# Designing a helical minibinder against a MazF-type protein

The target is a protein annotated as a transcriptional modulator of the MazE/MazF toxin–antitoxin family.

Target sequence: MLNSQNKARCFRIGEIYLMKFNGRAHEQQGWRPGLVFQNNTGNQYSPNIIALPLTSSLKKRSQPTHVFIPANDDTKLKKDSMVLCENPECISKDRIGSYITTLPDQYMSQVTIANLLATSSISFINPEELITTWEKSLVLNSVSF

Starting 67-residue binder: SIFSRLRELARELQAAKTIEEVDATMAKVKRAVTESKAVQENPDVKKVADNVYFLLRAVGIHLKQQL

The two are predicted to dock like this:
């Protein structure tokens, strides 16, 4: 029986939790860190979360759908890890354990790009427009209040 | 600015017709980011330029898979 705290937890895109992955042939089995990669409406109302698994195995670090996340004070991870952006899984909230950290925005940008590549969705974006958008974010973030 | 140059290289990348042209343009992208004084001197500019590099690298990988 799940307590009401689990059903009332607020998941947000970019958060990393310990999650019990399904453990299929090409996936890590058992409890592993997972990155919430779902919009906040889905995070609030769905019984399921779209998650990307993390691994501390760095053997395939050069694969372009893997995003390296260093263990340091900014990430608060205990081990250097990779996000496997080609392996999204639909994880029931009942299989999500404790909060680990929130991934800084620069890594979320890399995860987003790696996922666009993994799904071939990158062919449906305009790189020039995205560069312009990111350049504009520099100007807005540099404004002093 | 570095971002004006990177947009120009993004156009060049998308116009590439061969793997060699993609690789040549990506070398220009890497050189532009590496040699930019704005990137070297400003950590906020560096973060965005690195994301642009990662984006254009992914675009280049996708294009080579189509060729």
């Amino acid at each position: 029986m799940l307590n009401s705290q689990n059903k009332a937890r607020c998941f947000r895109i970019g958060e990393i939790y310990l999650m019990k992955f399904n453990g299929r042939a090409h996936e890590q089995q058992g409890w592993r860190p997972g990155l919430v990669f779902q919009n906040n409406t889905g995070n609030q109302y769905s019984p399921n979360i779209i998650a990307l698994p993390l691994t501390s195995s760095l053997k395939k670090r050069s694969q372009p759908t893997h995003v390296f996340i260093p263990a340091n004070d900014d990430t608060k991870l205990k081990k250097d890890s990779m996000v496997l952006c080609e392996n999204p899984e639909c994880i029931s909230k009942d299989r999500i354990g404790s909060y680990i950290t929130t991934l800084p925005d620069q890594y979320m940008s890399q995860v987003t790009i790696a996922n666009l590549l993994a799904t071939s969705s990158i062919s449906f974006i305009n790189p020039e427009e995205l560069i312009t958008t990111w350049e504009k974010s520099l100007v807005l973030n540099s404004v002093s209040f | 600015s570095i971002f004006s140059r990177l947009r120009e290289l993004a156009r060049e990348l998308q116009a590439a017709k061969t793997i060699e042209e993609v690789d040549a343009t990506m070398a220009k992208v890497k050189r532009a980011v590496t040699e930019s004084k704005a990137v070297q001197e400003n950590p906020d500019v560096k973060k965005v330029a690195d994301n642009v590099y990662f984006l254009l690298r992914a675009v280049g990988i996708h294009l080579k898979q189509q060729l």

The site is mostly helical. Target residues I113, L117, I122, P127, L130, I131, W134 and L138 form a hydrophobic surface, with P64 at one end and the acidic E128 and E135 alongside. Binder helix 4 lies along the hydrophobic residues, while helix 1 faces the side bearing the glutamates.

All structures here are computed, so every effect on binding is a prediction, not a measurement. Each trial modifies the template, meaning the best design so far.

## Trial 1: A10K

A10K diminishes predicted binding. Binder A10 only grazes target P127, E128 and I131, whereas lysine rests against P127 and forms a salt bridge with E128. Binder R7 also pairs with E128, but R11 loses that partner and F3 loses target I131. The new charge probably competes for an acid that is already engaged, and polar contacts gained on helix 4 do not compensate.

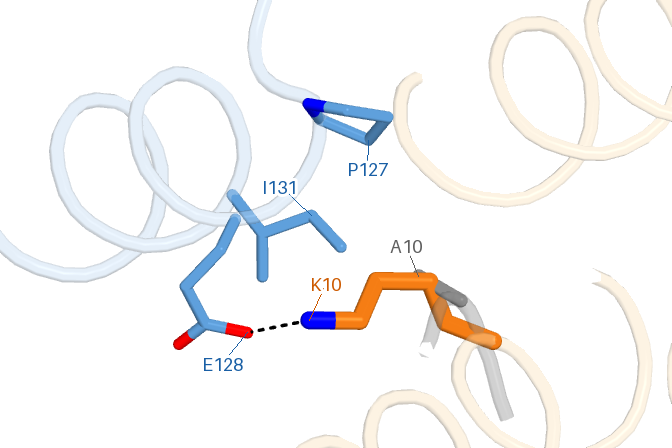
A10K beside target P127, E128 and I131, with the old side chain gray, the new one orange and target residues blue. The close-ups each come from a single predicted structure, whose polar contacts are dashed; the discussion ignores those that don't recur across predictions.

## Trial 2: F54Y

Swapping in F54Y is predicted to leave an equally good binder. The helix 4 ring keeps target Q110 but loses I113. Binder A58 also loses target L117, while binder N51 gains a hydrogen bond to target S109. These changes may roughly cancel, and the template stays.

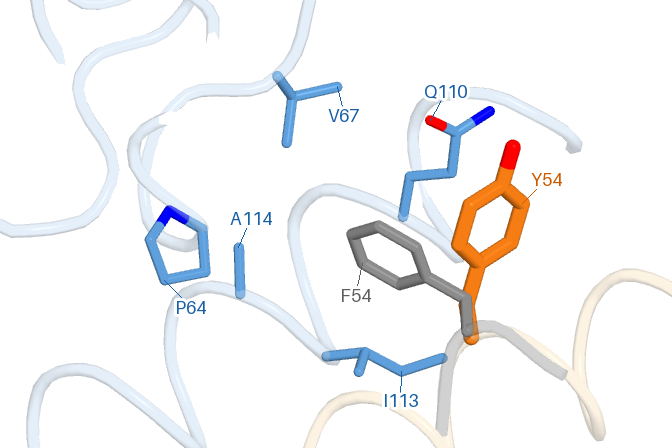
F54Y with target P64, V67, Q110, I113 and A114.

## Trial 3: V45F + L56R

Relative to the template, V45F + L56R makes the modeled interaction far weaker, with no reliable pose. Both helix 4 residues originally just skim the target, V45 at L138 and L56 at P127 and I131. Added bulk or a poorly exposed charge could disturb the binder's own packing.

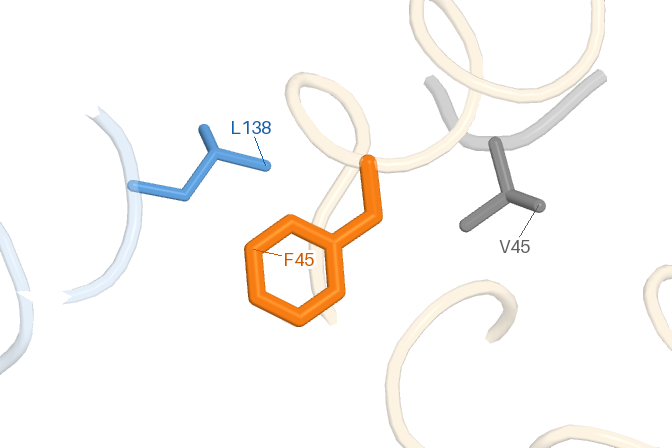
V45F near target L138.

## Trial 4: L6K + N51T

Swap in L6K + N51T and predicted binding falls sharply, leaving the binder's placement uncertain. Binder L6 lightly touches target I131, and N51 lies against target W134. Lysine puts charge in a hydrophobic spot and threonine branches close to the helix backbone, so either could be responsible.

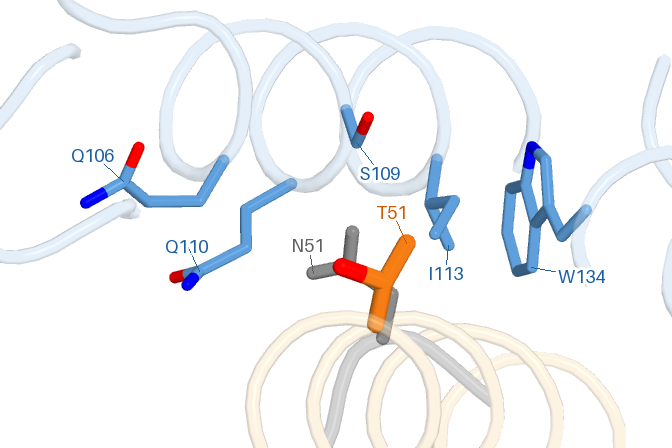
N51T laid onto the earlier pose, with target Q106, S109, Q110, I113 and W134.

## Trial 5: A58L + I61T

A58L + I61T greatly diminishes predicted binding, and no dependable complex emerges. In the template, both helix 4 residues contact target L117, and I61 also meets P64. Leucine may crowd the surface, or the smaller, polar threonine may cover it poorly.

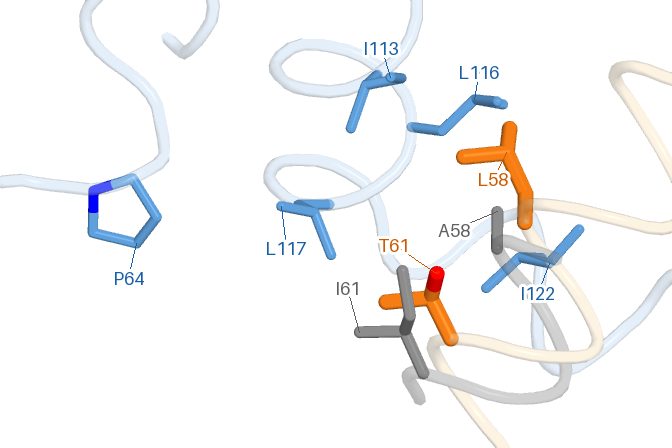
A58L + I61T with target P64, I113, L116, L117 and I122.

## Trial 6: R7D + N51Q

Swapping in R7D + N51Q is expected to leave a much weaker binder, with no trustworthy pose. Binder R7 lies across target E128 and I131, hydrogen-bonds to T132 and pairs with E135. A short, negative aspartate should be repelled here, although the longer amide at position 51, beside target W134, may contribute too.

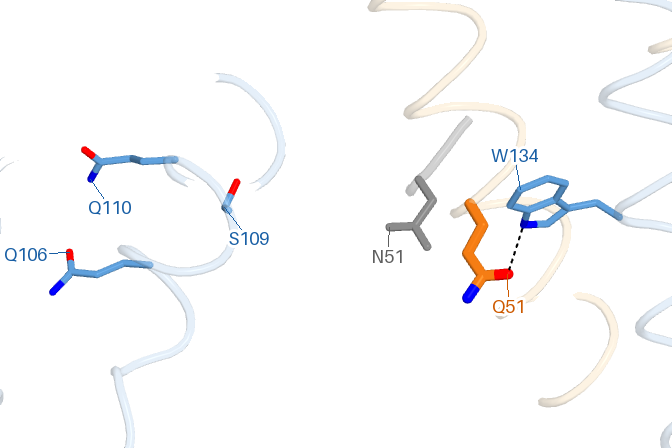
N51Q with target Q106, S109, Q110 and W134.

## Trial 7: L55F

Against the template, L55F makes the predicted interaction neither stronger nor weaker. At the center of helix 4, phenylalanine keeps target P127, L130 and W134, and trades I113 for I122 and I125. Binder F54 and A58 meanwhile lose target I113 and L117, respectively. The ring seems to fit at its neighbors' expense, and leucine stays.

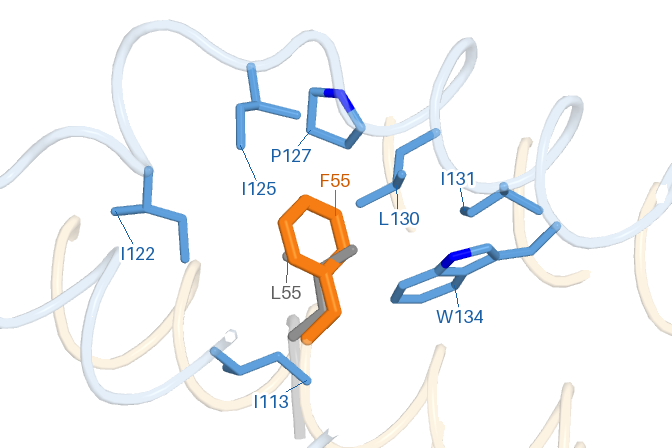
L55F among target I113, I122, I125, P127, L130, I131 and W134.

## Trial 8: F3H + H62S

Swap in F3H + H62S and the binder ends up far weaker in the prediction, without a settled pose. Binder F3 normally covers target I131, E135 and L138, while H62 meets the target's S120, I122 and S123. A more polar ring and a much shorter side chain plausibly loosen opposite ends of the interface.

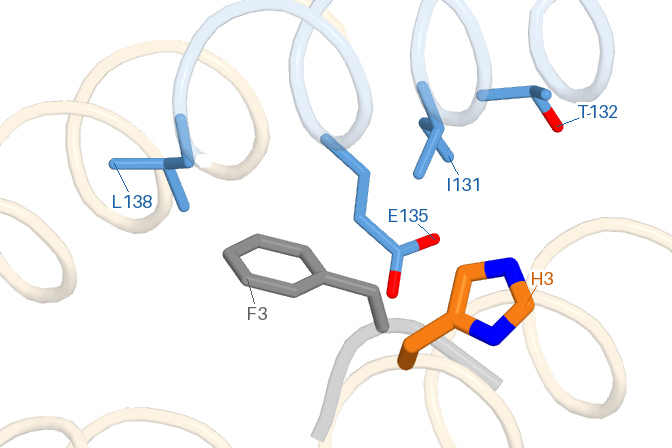
F3H laid onto the earlier pose, with target I131, T132, E135 and L138.

## Trial 9: V48A + A58G

V48A + A58G enhances predicted binding, and this becomes the template. Binder A48 keeps target L138 but loses W134, G58 only brushes I113, L117 and I122, and F54 loses I113. Binder K47 gains a salt bridge to target D105, and N51 a hydrogen bond to target S109. Smaller side chains may let helix 4 settle differently, but both polar contacts also appear in trial 1, so they hardly explain the gain alone.

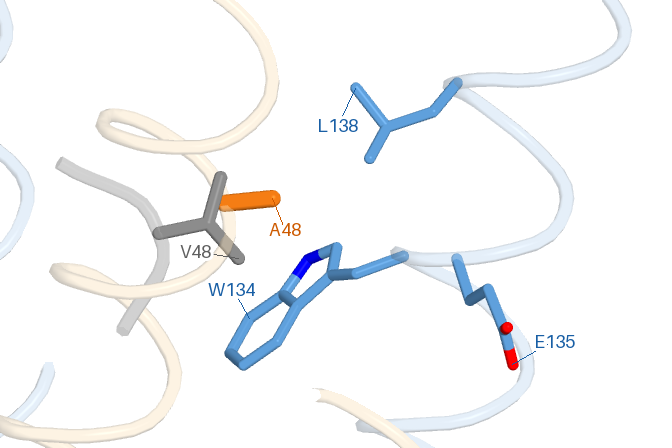
V48A with target W134, E135 and L138.

## Trial 10: F54Y + G58M

Swapping in F54Y + G58M yields a stronger predicted binder, and both are carried forward. Methionine reaches target P64 and I113, and tyrosine contacts I113 as well as Q110. Binder K47 and N51 lose their new polar contacts, so hydrophobic coverage appears to matter more. F54Y is neutral in trial 2, which hints at methionine, but the different background prevents assigning credit.

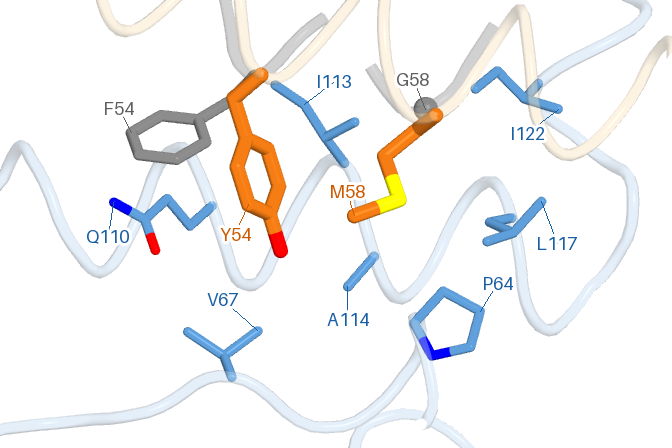
F54Y + G58M with target P64, V67, Q110, I113, A114, L117 and I122.

## Trial 11: M58I

Relative to the template, M58I makes the computed interaction far weaker. Isoleucine keeps target I113 but exchanges P64 for L117, which binder I61 then loses. Both side chains are hydrophobic, so shape is the likely issue. Branching near the backbone may crowd a space that accommodates glycine, alanine or a flexible methionine.

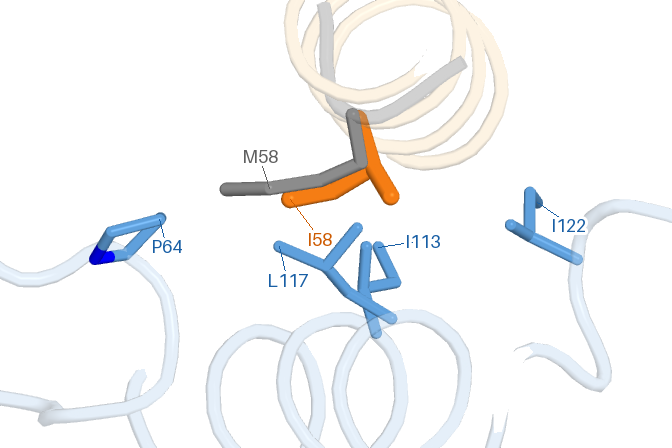
M58I with target P64, I113, L117 and I122.

## Trial 12: R7H + N42H

Swap in R7H + N42H and modeled binding drops steeply, with no credible pose. Binder N42 sits in a loop and scarcely reaches target V143. Suspicion falls more on position 7, where a shorter, mostly neutral histidine is unlikely to maintain the salt bridge to target E135, though neither change is isolated.

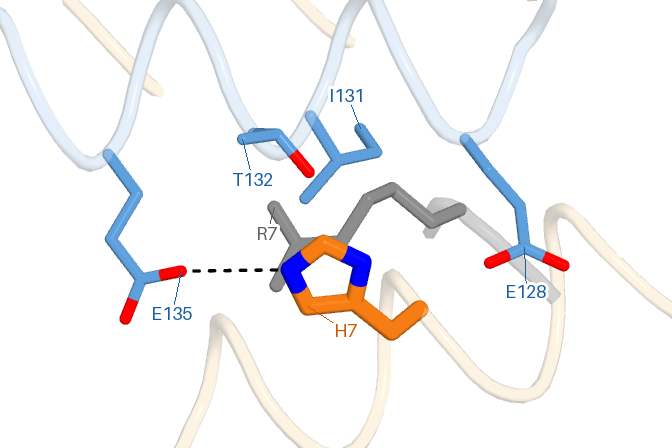
R7H with target E128, I131, T132 and E135.

## Trial 13: F3Y + M58H

F3Y + M58H strongly diminishes predicted binding, and the pose shifts. Binder Y3 trades target I131 for W134, and H58 keeps I113 but loses P64. Binder L6 and A10 move into closer contact, while R7 loses its hydrogen bond to target T132, A48 loses L138 and N51 loses W134. Either of the more polar side chains could drive the rearrangement.

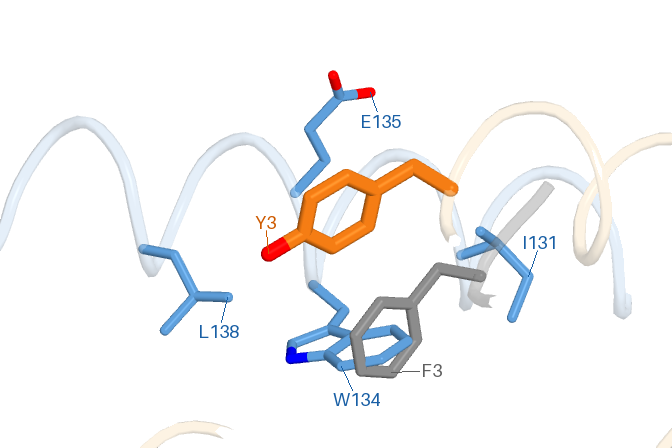
F3Y with target I131, W134, E135 and L138.

## Trial 14: A10S + V59A

Swapping in A10S + V59A is predicted to leave a weaker binder. Serine, like alanine, only grazes target P127, E128 and I131. Shortening binder V59 nearly removes its contact with target I122, and binder Q14 loses target P127. Thinner packing is a reasonable explanation, though serine's lower helix propensity may also count.

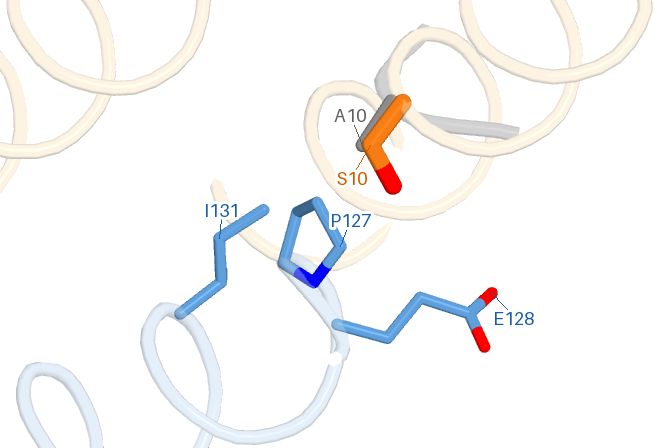
A10S near target P127, E128 and I131.

## Trial 15: N51P + Y54N

Compared with the template, N51P + Y54N makes the predicted interaction much weaker, and the pose is unresolved. Proline probably distorts helix 4 where it meets target W134, while asparagine removes the ring that covers target Q110 and I113.

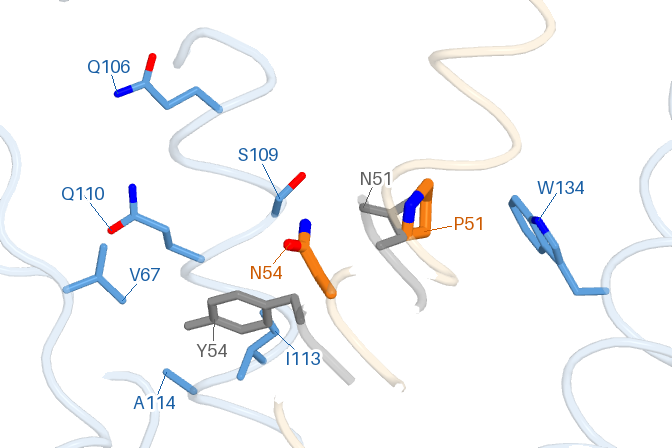
N51P + Y54N with target V67, Q106, S109, Q110, I113, A114 and W134.

## Trial 16: R7H + I61K

Swap in R7H + I61K and the expected result is a far weaker binder with no reliable placement. Histidine again replaces the arginine that pairs with target E135, and lysine brings charge to the hydrophobic contact with target P64 and L117. Either could be costly.

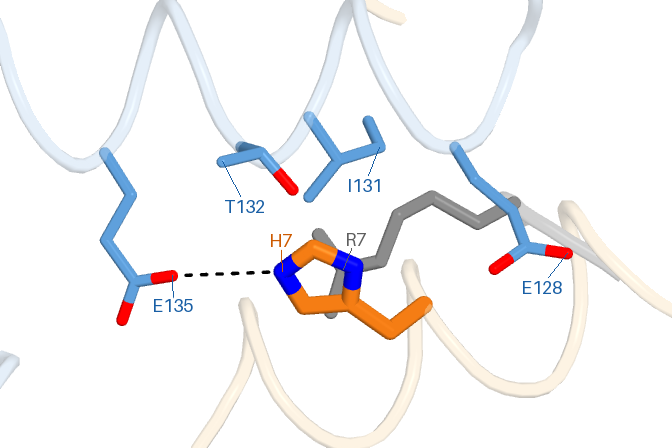
R7H beside target E128, I131, T132 and E135.

## Trial 17: L6E + L56E

L6E + L56E severely diminishes predicted binding and gives no convincing complex. These binder leucines make only marginal contact, with target I131 and P127 respectively, so lost contacts explain little. Glutamates may destabilize the helical bundle or be repelled by the target's nearby acids.

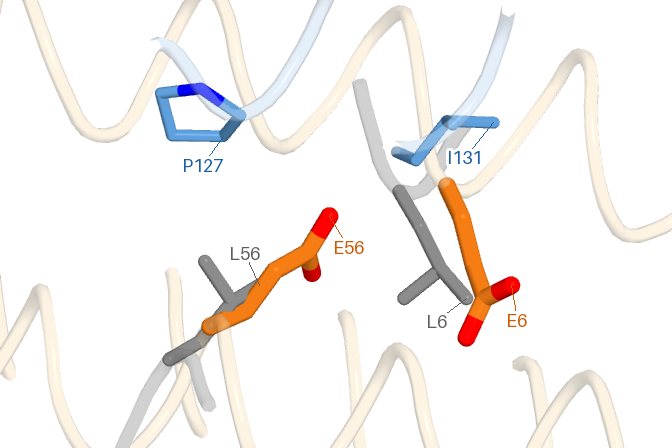
L6E + L56E with target P127 and I131.

## Trial 18: A48V

Swapping in A48V gives a stronger predicted binder, which becomes the template. Restoring the original valine recovers target W134 while keeping L138, with no other contact changes. The extra hydrophobic surface probably accounts for the gain. This also suggests that V48A is a passenger in trial 9, although the surrounding sequence has changed.

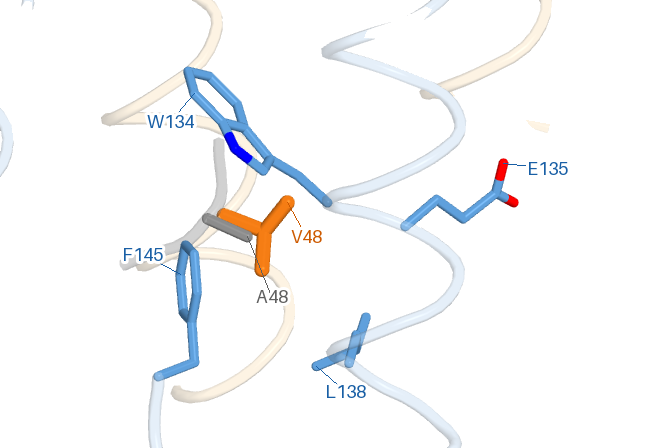
A48V with target W134, E135, L138 and F145.

## Trial 19: R7Y + Y54H

Relative to the template, R7Y + Y54H makes the modeled interaction far weaker. Binder Y7 retains only target E128, giving up I131, the T132 hydrogen bond and the E135 salt bridge. Binder H54 keeps target Q110, but both it and L55 lose I113. Both helices lose contacts, so the cost may be shared.

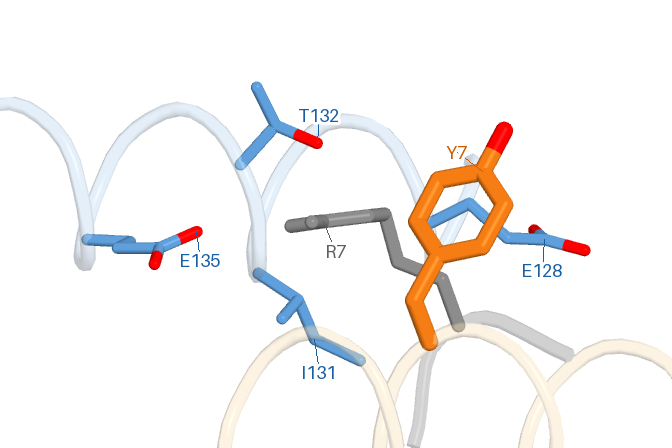
R7Y with target E128, I131, T132 and E135.

## What this target wants

The best design comes from trial 18 and differs from the start by F54Y + A58M. It is predicted to bind far better, with a confidently modeled interface.

Final sequence: SIFSRLRELARELQAAKTIEEVDATMAKVKRAVTESKAVQENPDVKKVADNVYYLLRMVGIHLKQQL

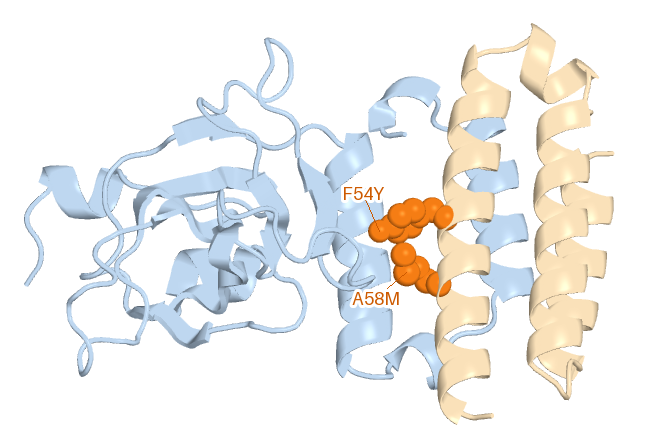
The final complex, with the target pale blue, the binder pale orange and side chains that differ from the start as orange spheres.

The predictions favor a largely hydrophobic face on binder helix 4. Valines at 48 and 52 flank target W134, with N51 alongside, and leucine or phenylalanine at 55 fills the center. Tyrosine or phenylalanine at 54 covers target Q110 and I113. Position 58 suits a long, unbranched methionine reaching target P64, while V59, I61 and H62 complete the contact around target L117 and I122.

On binder helix 1, the predictions favor F3 against target I131 and L138, and arginines at 7 and 11 paired with target E135 and E128. Every replacement of R7 fares badly, though always alongside a second substitution.

The clearest things to avoid are isoleucine at binder position 58 and lysine at 10. Paired substitutions also argue, less directly, against charge at 6, 56 or 61, proline within helix 4, and smaller or more polar side chains along the hydrophobic face.